Engineer: The target is a cold-shock protein from Pedobacter: MRTGTILSFNKLAGVGILKDLNNQTIRFHTENTKLLPLRGDVVSFDIGFVNRSLVATNLKVVTKSISANI

The starting nanobody, numbered sequentially along its chain, is: EVQLVESGGGLVQPGGSLRLSCAASGRISDDFIEAWFRQAPGQEREFVAGIVIFVGKTLYADSVRGRFTNSRDNSKNTLYLQMNSLRAEDTAVYYCAAANVFSDPDPGRAESYKYWGQGTLVTVSS

Computed backbone of the complex, before any changes:
């Protein structure tokens, strides 16, 4: 399990990027969930693969940022 | 750079079918969304269908849902649009377009897409 911060999420496309604690950007998708993360949310996640590329999987919101906007 | 080349347009009768292809080359990757837009004379470009390559998610304009099928052969970097049950109002130049999906484009807006093909004409007429 890892922790990161949501950088962007495209709701219509169902994909986004987050930054982990080491400042690495990681792609994610929400195809199997109804999760609608917002920029600034702190999430927990696991590392997975789509077509041999790293992706964040099993995202769960740990902390919602009070200053986060849409 | 990404290059897009459409093919498969032509003249077809109402109720008929056509399949459009868009061959992509250059620095295209699974970070992209690809889309079909169409433009009839005197109209703005209209979103038809899209695919988010990373996850294979397809999006459709309501006017074509159930009649058109968007698909992609990832090994050939080729996008297809199967158009069935064609109507006169489907007459347009069809364009293939692409954008990096993580730059947060609006998939339905032509202004969000950076790369464009030359277009292929589809005419539906008896």
């Amino acid at each position: 399990m890892r922790t990161g911060t949501i950088l962007s999420f495209n709701k219509l496309a169902g994909v986004g990027i987050l930054k982990d604690l080491n400042n690495q950007t990681i792609r994610f998708h929400t195809e199997n969930t109804k999760l609608l993360p917002l920029r600034g949310d702190v999430v927990s996640f696991d590392i997975g693969f789509v077509n041999r590329s790293l992706v964040a999987t099993n995202l769960k919101v740990v902390t919602k940022s009070i200053s986060a906007n849409i | 750079e990404v290059q897009l080349v459409e093919s498969g347009g032509g003249l077809v009768q109402p109720g008929g079918s056509l399949r459009l292809s868009c061959a992509a080359s250059g620095r295209i990757s699974d970070d992209f969304i690809e889309a079909w837009f169409r433009q009839a004379p005197g109209q703005e470009r209209e979103f038809v269908a899209g695919i988010v390559i990373f996850v294979g998610k397809t999006l459709y304009a309501d006017s074509v849902r159930g009649r058109f099928t968007n698909s992609r052969d990832n090994s050939k970097n080729t996008l297809y649009l199967q158009m069935n049950s064609l109507r006169a109002e489907d007459t347009a130049v069809y364009y293939c377009a692409a954008a990096n999906v993580f730059s947060d484009p609006d998939p339905g807006r032509a202004e969000s897409y950076k790369y464009w093909g030359q277009g292929t004409l589809v005419t539906v007429s008896s």

Analyst: Every structure and outcome here is a computed prediction, unconfirmed by experiment.

Engineer: The first design changes the binder's valine 52 to threonine and lysine 57 to alanine, both in CDR2. What happens?

Analyst: Predicted binding is greatly reduced. Originally, Val52 rests against the target's Ala13 and Val15, while Lys57 hydrogen-bonds to the backbone of target Leu12. Threonine brings polarity to a nonpolar contact, and alanine's side chain cannot donate that bond. Either could hurt, but the variant has no reliable placement to inspect. The starting design remains the incumbent.

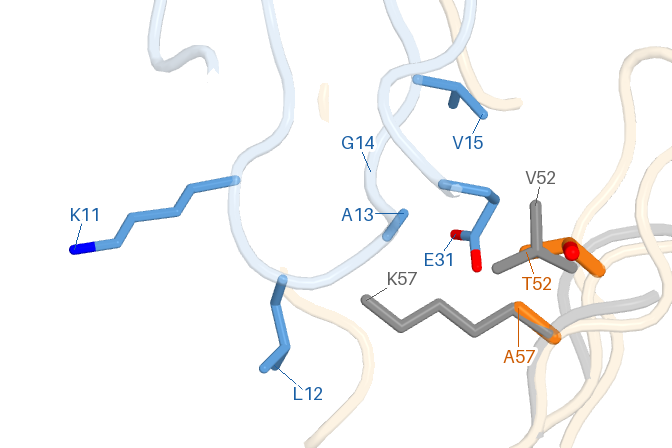
Valine 52 to threonine and lysine 57 to alanine, overlaid on the earlier pose, with old side chains gray, new ones orange and target residues including Leu12, Ala13 and Val15 blue. Each close-up shows one of several predicted models, with close polar atoms joined by dashes; the text goes by what most predictions agree on, which may be fewer bonds.

Engineer: What about aspartate 31 to glycine in CDR1, with phenylalanine 102 to tyrosine in CDR3?

Analyst: That design is predicted to bind worse. In the incumbent, Asp31 forms a salt bridge with target Arg27, and Phe102 lies against the target's Val15, Gly16, Ile17 and Arg27. Glycine removes the charge and tyrosine adds a hydroxyl, but the new geometry is uncertain and their effects cannot be separated.

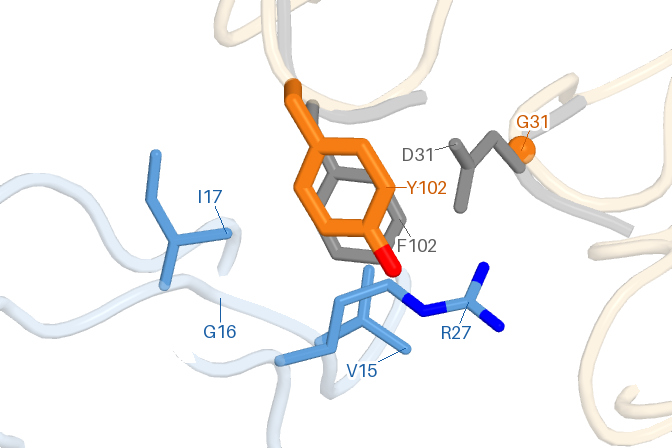
Aspartate 31 to glycine and phenylalanine 102 to tyrosine, with target Val15, Gly16, Ile17 and Arg27.

Engineer: And lysine 57 to arginine alone?

Analyst: Predicted binding is essentially unchanged. The hydrogen bonding moves along the target's backbone from Leu12 to Ala13 and Gly14, suggesting that this stretch accepts either long, positive donor. Lysine stays.

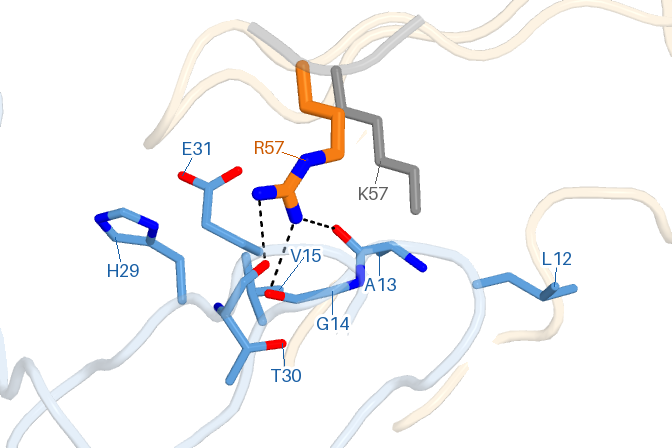
Lysine 57 to arginine, with target Leu12, Ala13 and Gly14.

Engineer: How do aspartate 30 to proline in CDR1 and glycine 108 to lysine in CDR3 fare?

Analyst: They improve predicted binding, and both join the incumbent. Pro30 only grazes target Arg27, giving up aspartate's salt bridge, and position 108 has no lasting contact before or after. Elsewhere, the backbones of binder Phe54 and Val101 gain hydrogen bonds to target Asn51 and Asn10, respectively. Binder Lys57 shifts its bond from target Leu12 to Ala13, which binder Val52 stops touching. The loops may settle more favorably, though neither mutation can be credited alone.

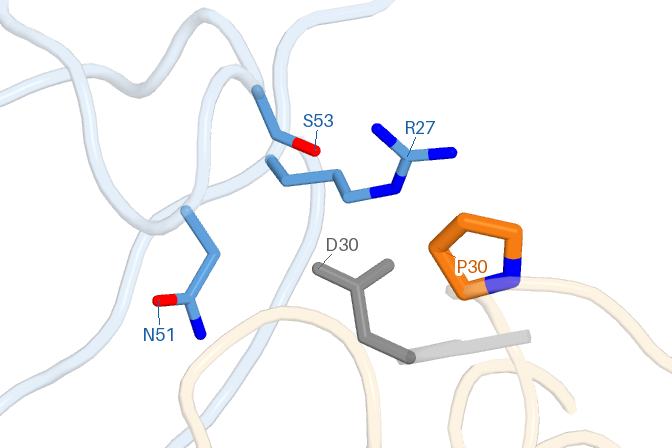
Aspartate 30 to proline, with target Arg27, Asn51 and Ser53.

Engineer: What does changing the binder's valine 55 to isoleucine, in CDR2, do?

Analyst: It leaves predicted binding about the same. Valine touches target His29, and the larger isoleucine also reaches Val15 and Glu31. Binder Val52 and Lys57 adjust their contacts too, but the broader coverage brings no evident benefit, so valine is kept.

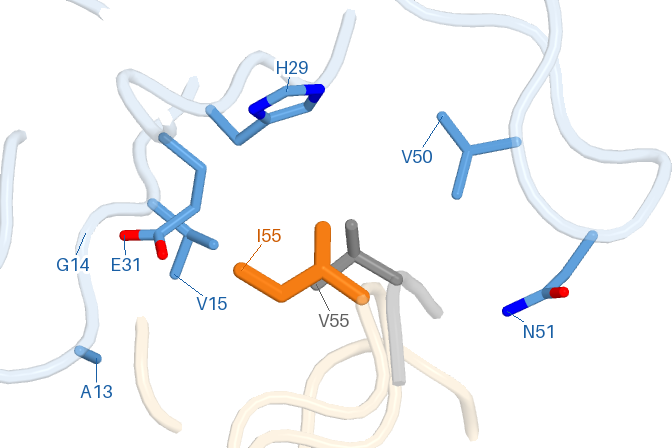
Valine 55 to isoleucine, with target Val15, His29 and Glu31.

Engineer: And its neighbor, phenylalanine 54 to tyrosine?

Analyst: Predicted binding is reduced. Phe54 sits among the target's Val15, Arg27, Val50 and Val55. Tyrosine adds a hydrogen bond to the backbone of target Phe28 but loses Val50, while binder Lys57 and Val101 lose their bonds to target Ala13 and Asn10. Accommodating the hydroxyl may cost more across the interface than its new bond returns.

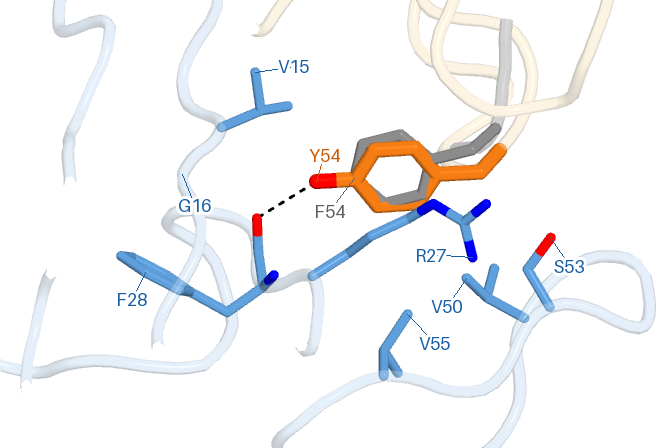
Phenylalanine 54 to tyrosine, with target Val15, Arg27, Phe28 and Val50.

Engineer: Back in CDR3, what comes of phenylalanine 102 to leucine?

Analyst: The design is predicted to bind far worse, and its position on the target is unresolved. Leucine is still hydrophobic, so the patch formed by target Val15, Gly16, Ile17 and Arg27 probably needs shape as well. A broad, flat ring can cover the space over a glycine in a way that a smaller, branched side chain may not.

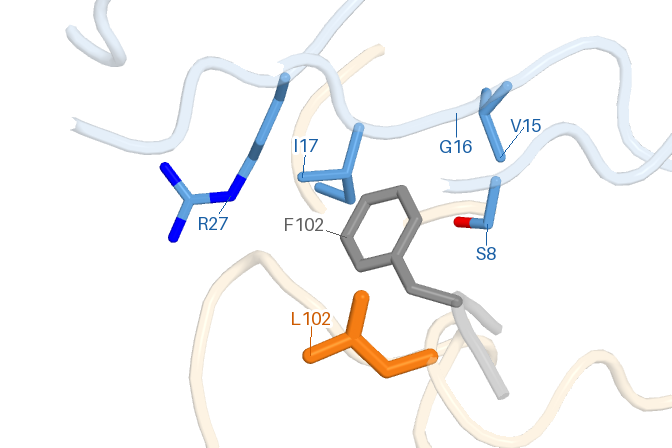
Phenylalanine 102 to leucine, with target Val15, Gly16, Ile17 and Arg27.

Engineer: Suppose phenylalanine 54 to tyrosine comes with phenylalanine 102 to serine?

Analyst: Predicted binding falls sharply, and no dependable arrangement emerges. Tyr54 is already unfavorable alone, and a small, polar serine would leave most of Phe102's patch uncovered. Both plausibly contribute.

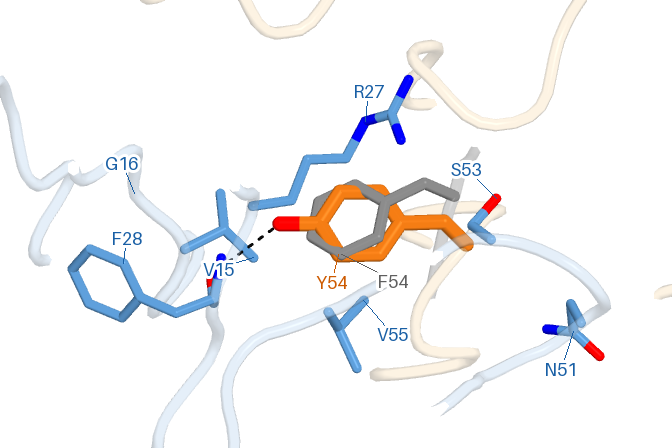
Phenylalanine 54 to tyrosine, with target Val15, Arg27, Phe28 and Asn51.

Engineer: What about proline 105 to threonine, in CDR3?

Analyst: This design is predicted to bind better and becomes the incumbent. Both residues hydrogen-bond to target Asn10 through their backbone, so the contacts do not explain the gain. Removing proline's ring constraint might let the loop sit more comfortably.

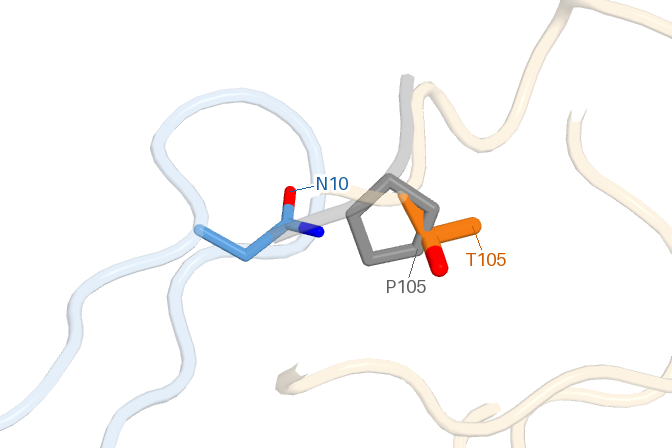
Proline 105 to threonine, with target Asn10.

Engineer: From there, how does glycine 56 to tyrosine in CDR2 do alongside threonine 105 to asparagine?

Analyst: Predicted binding is much reduced. Tyr56 leans on target Asn51, which glycine only brushes, and Asn105 keeps the backbone bond to target Asn10. However, binder Phe54 loses its bond to Asn51, and binder Val101 stops packing against Asn10. Bulk in place of a flexible glycine may distort CDR2, though the asparagine could also be responsible.

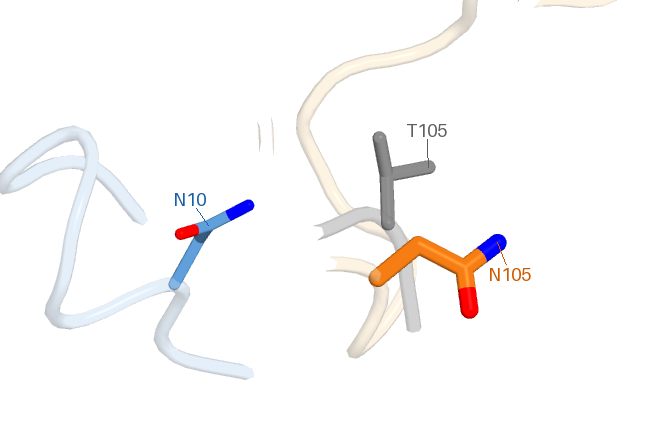
Threonine 105 to asparagine, with target Asn10.

Engineer: And leucine 59 to alanine, in CDR2?

Analyst: There is no appreciable change in predicted binding. Leu59 only skims target Leu12 and Ala13, and alanine makes no consistent contact. Nearby interactions rearrange, with binder Lys57 trading target Ala13 for a salt bridge to Glu31. Position 59 looks peripheral, and the incumbent keeps leucine.

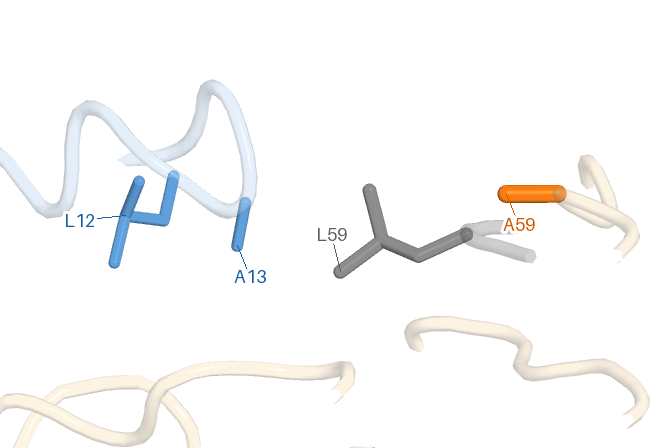
Leucine 59 to alanine, with target Leu12 and Ala13.

Engineer: What follows from proline 107 to threonine, in CDR3?

Analyst: Predicted binding holds about level. Proline rests on target Asn10 and Leu12, whereas threonine makes only glancing contact with those and Ala13. Close packing here seems dispensable, but the mutation is not carried forward.

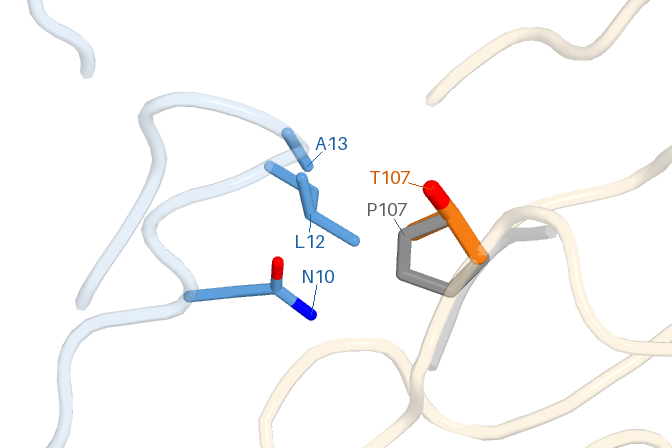
Proline 107 to threonine, with target Asn10, Leu12 and Ala13.

Engineer: In the same loop, what about phenylalanine 102 to tyrosine with aspartate 106 to leucine?

Analyst: The pair reduces predicted binding. Tyr102 keeps the incumbent's backbone bond to target Ser8 and its packing on Val15, Gly16 and Ile17, but loses Arg27. Leu106 gives up aspartate's faint contact with target Leu12. Both designs containing Tyr102 fare worse, which casts suspicion on the hydroxyl, although neither isolates it.

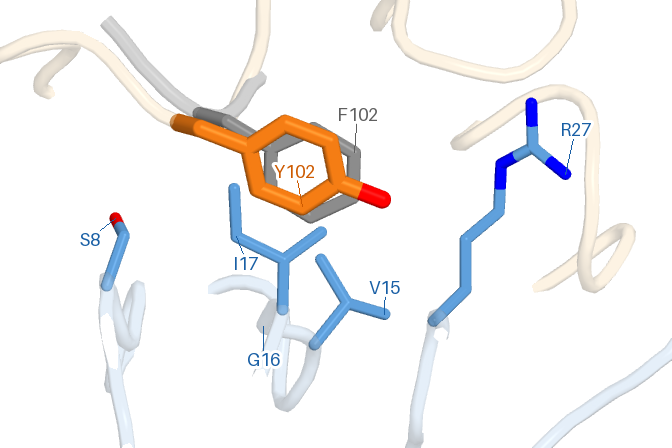
Phenylalanine 102 to tyrosine, with target Ser8, Val15, Gly16, Ile17 and Arg27.

Engineer: How about phenylalanine 54 to threonine and proline 107 to phenylalanine?

Analyst: That design is predicted to bind much worse, with no trustworthy model of the complex. Threonine is probably too small and polar to replace a ring that now touches target Val15, Arg27, Phe28 and Val55. Phenylalanine at 107 might also crowd target Asn10 and Leu12.

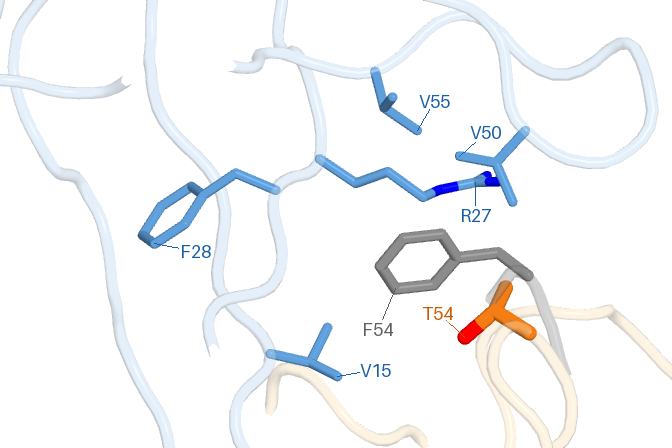
Phenylalanine 54 to threonine, with target Val15, Arg27, Phe28 and Val55.

Engineer: And valine 101 to histidine, in CDR3?

Analyst: Predicted binding drops steeply. Val101 fits against target Asn10 and Val15 while its backbone hydrogen-bonds to Asn10. The variant cannot be placed with confidence, but a larger, more polar ring likely fits poorly where the two chains approach so closely.

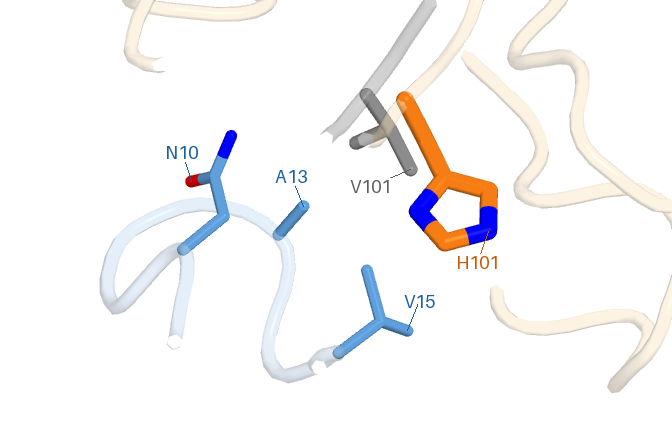
Valine 101 to histidine, with target Asn10, Ala13 and Val15.

Engineer: What happens with phenylalanine 54 to leucine plus valine 55 to isoleucine in the binder?

Analyst: Predicted binding is improved, making this the incumbent. Leu54 keeps target Arg27, Val55 and the backbone bond to Asn51, exchanging Val15 and Phe28 for Val50. Ile55 extends beyond target His29 to Val15, Glu31 and Val50. Binder Val52 regains target Ala13, and binder Lys57 bonds to target Leu12 again. Since isoleucine alone is neutral in an earlier design, the two side chains may complement each other, but leucine is never tested alone.

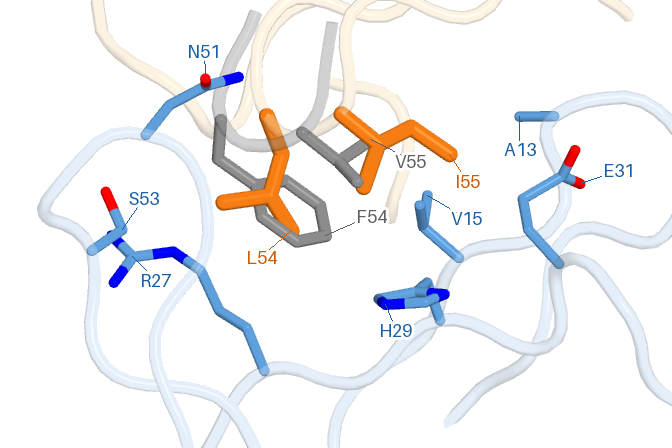
Phenylalanine 54 to leucine and valine 55 to isoleucine, with target Val15, Arg27, His29, Glu31 and Asn51.

Engineer: And lysine 57 to histidine with proline 107 to methionine?

Analyst: Predicted binding is strongly reduced, and the binder's orientation is uncertain. In the incumbent, Lys57 both bonds to the backbone of target Leu12 and forms a salt bridge with Glu31. Histidine, shorter and mostly neutral, is unlikely to do both. Methionine may also disturb the spot where Pro107 meets target Asn10 and Leu12, so the cause stays open.

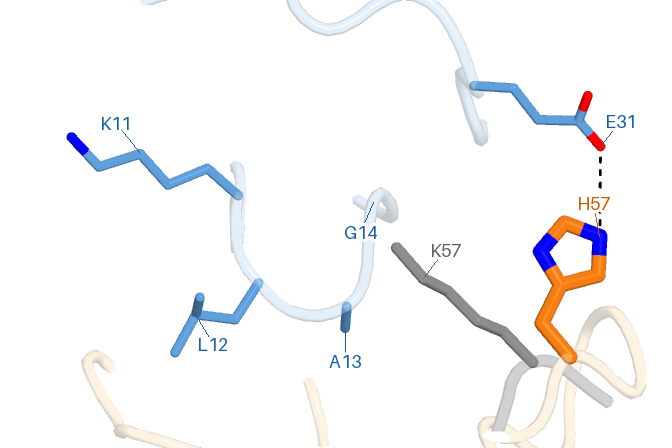
Lysine 57 to histidine, with target Leu12, Ala13 and Glu31.

Engineer: Which design comes out best overall?

Analyst: The one combining aspartate 30 to proline, phenylalanine 54 to leucine, valine 55 to isoleucine, proline 105 to threonine and glycine 108 to lysine. It is predicted to bind far better than the start, with a confidently modelled interface.

Its sequence is: EVQLVESGGGLVQPGGSLRLSCAASGRISPDFIEAWFRQAPGQEREFVAGIVILIGKTLYADSVRGRFTNSRDNSKNTLYLQMNSLRAEDTAVYYCAAANVFSDTDPKRAESYKYWGQGTLVTVSS

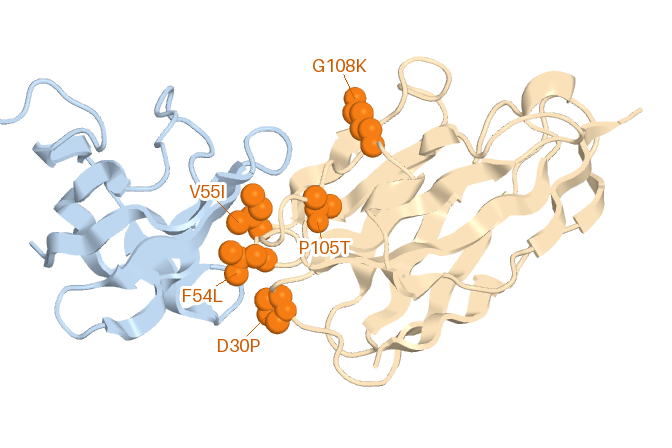
The whole final complex, with the target pale blue, the binder pale orange and side chains that differ from the start as orange spheres.

Engineer: So what does this target want from a binder?

Analyst: The predictions favor well-fitted nonpolar side chains over the target's strands around Val15. In the binder's CDR3, that means a compact valine at 101 and a flat phenylalanine at 102, the two positions where a single mutation causes a large loss. In CDR2, they favor Leu54 with Ile55, together spanning target Val15, Arg27, His29 and Val50, with binder Val52 beside target Ala13.

Polar contacts surround that core. The favored design has Asp31 facing target Arg27 and a long, positive donor at 57, where lysine and arginine fare alike. The backbone at binder positions 101 and 105 bonds to target Asn10, and at 54 to target Asn51. Thr105 and the pairing of Pro30 with Lys108 are also favored, possibly through loop shape.

The predictions argue against shrinking binder position 102, or placing histidine at 101 or tyrosine at 54. Less certainly, because those mutations come in pairs, they discourage tyrosine at 102, bulk at 56 and removing the charge at 31 or 57. They favor an added contact only when the rest of the interface still fits around it.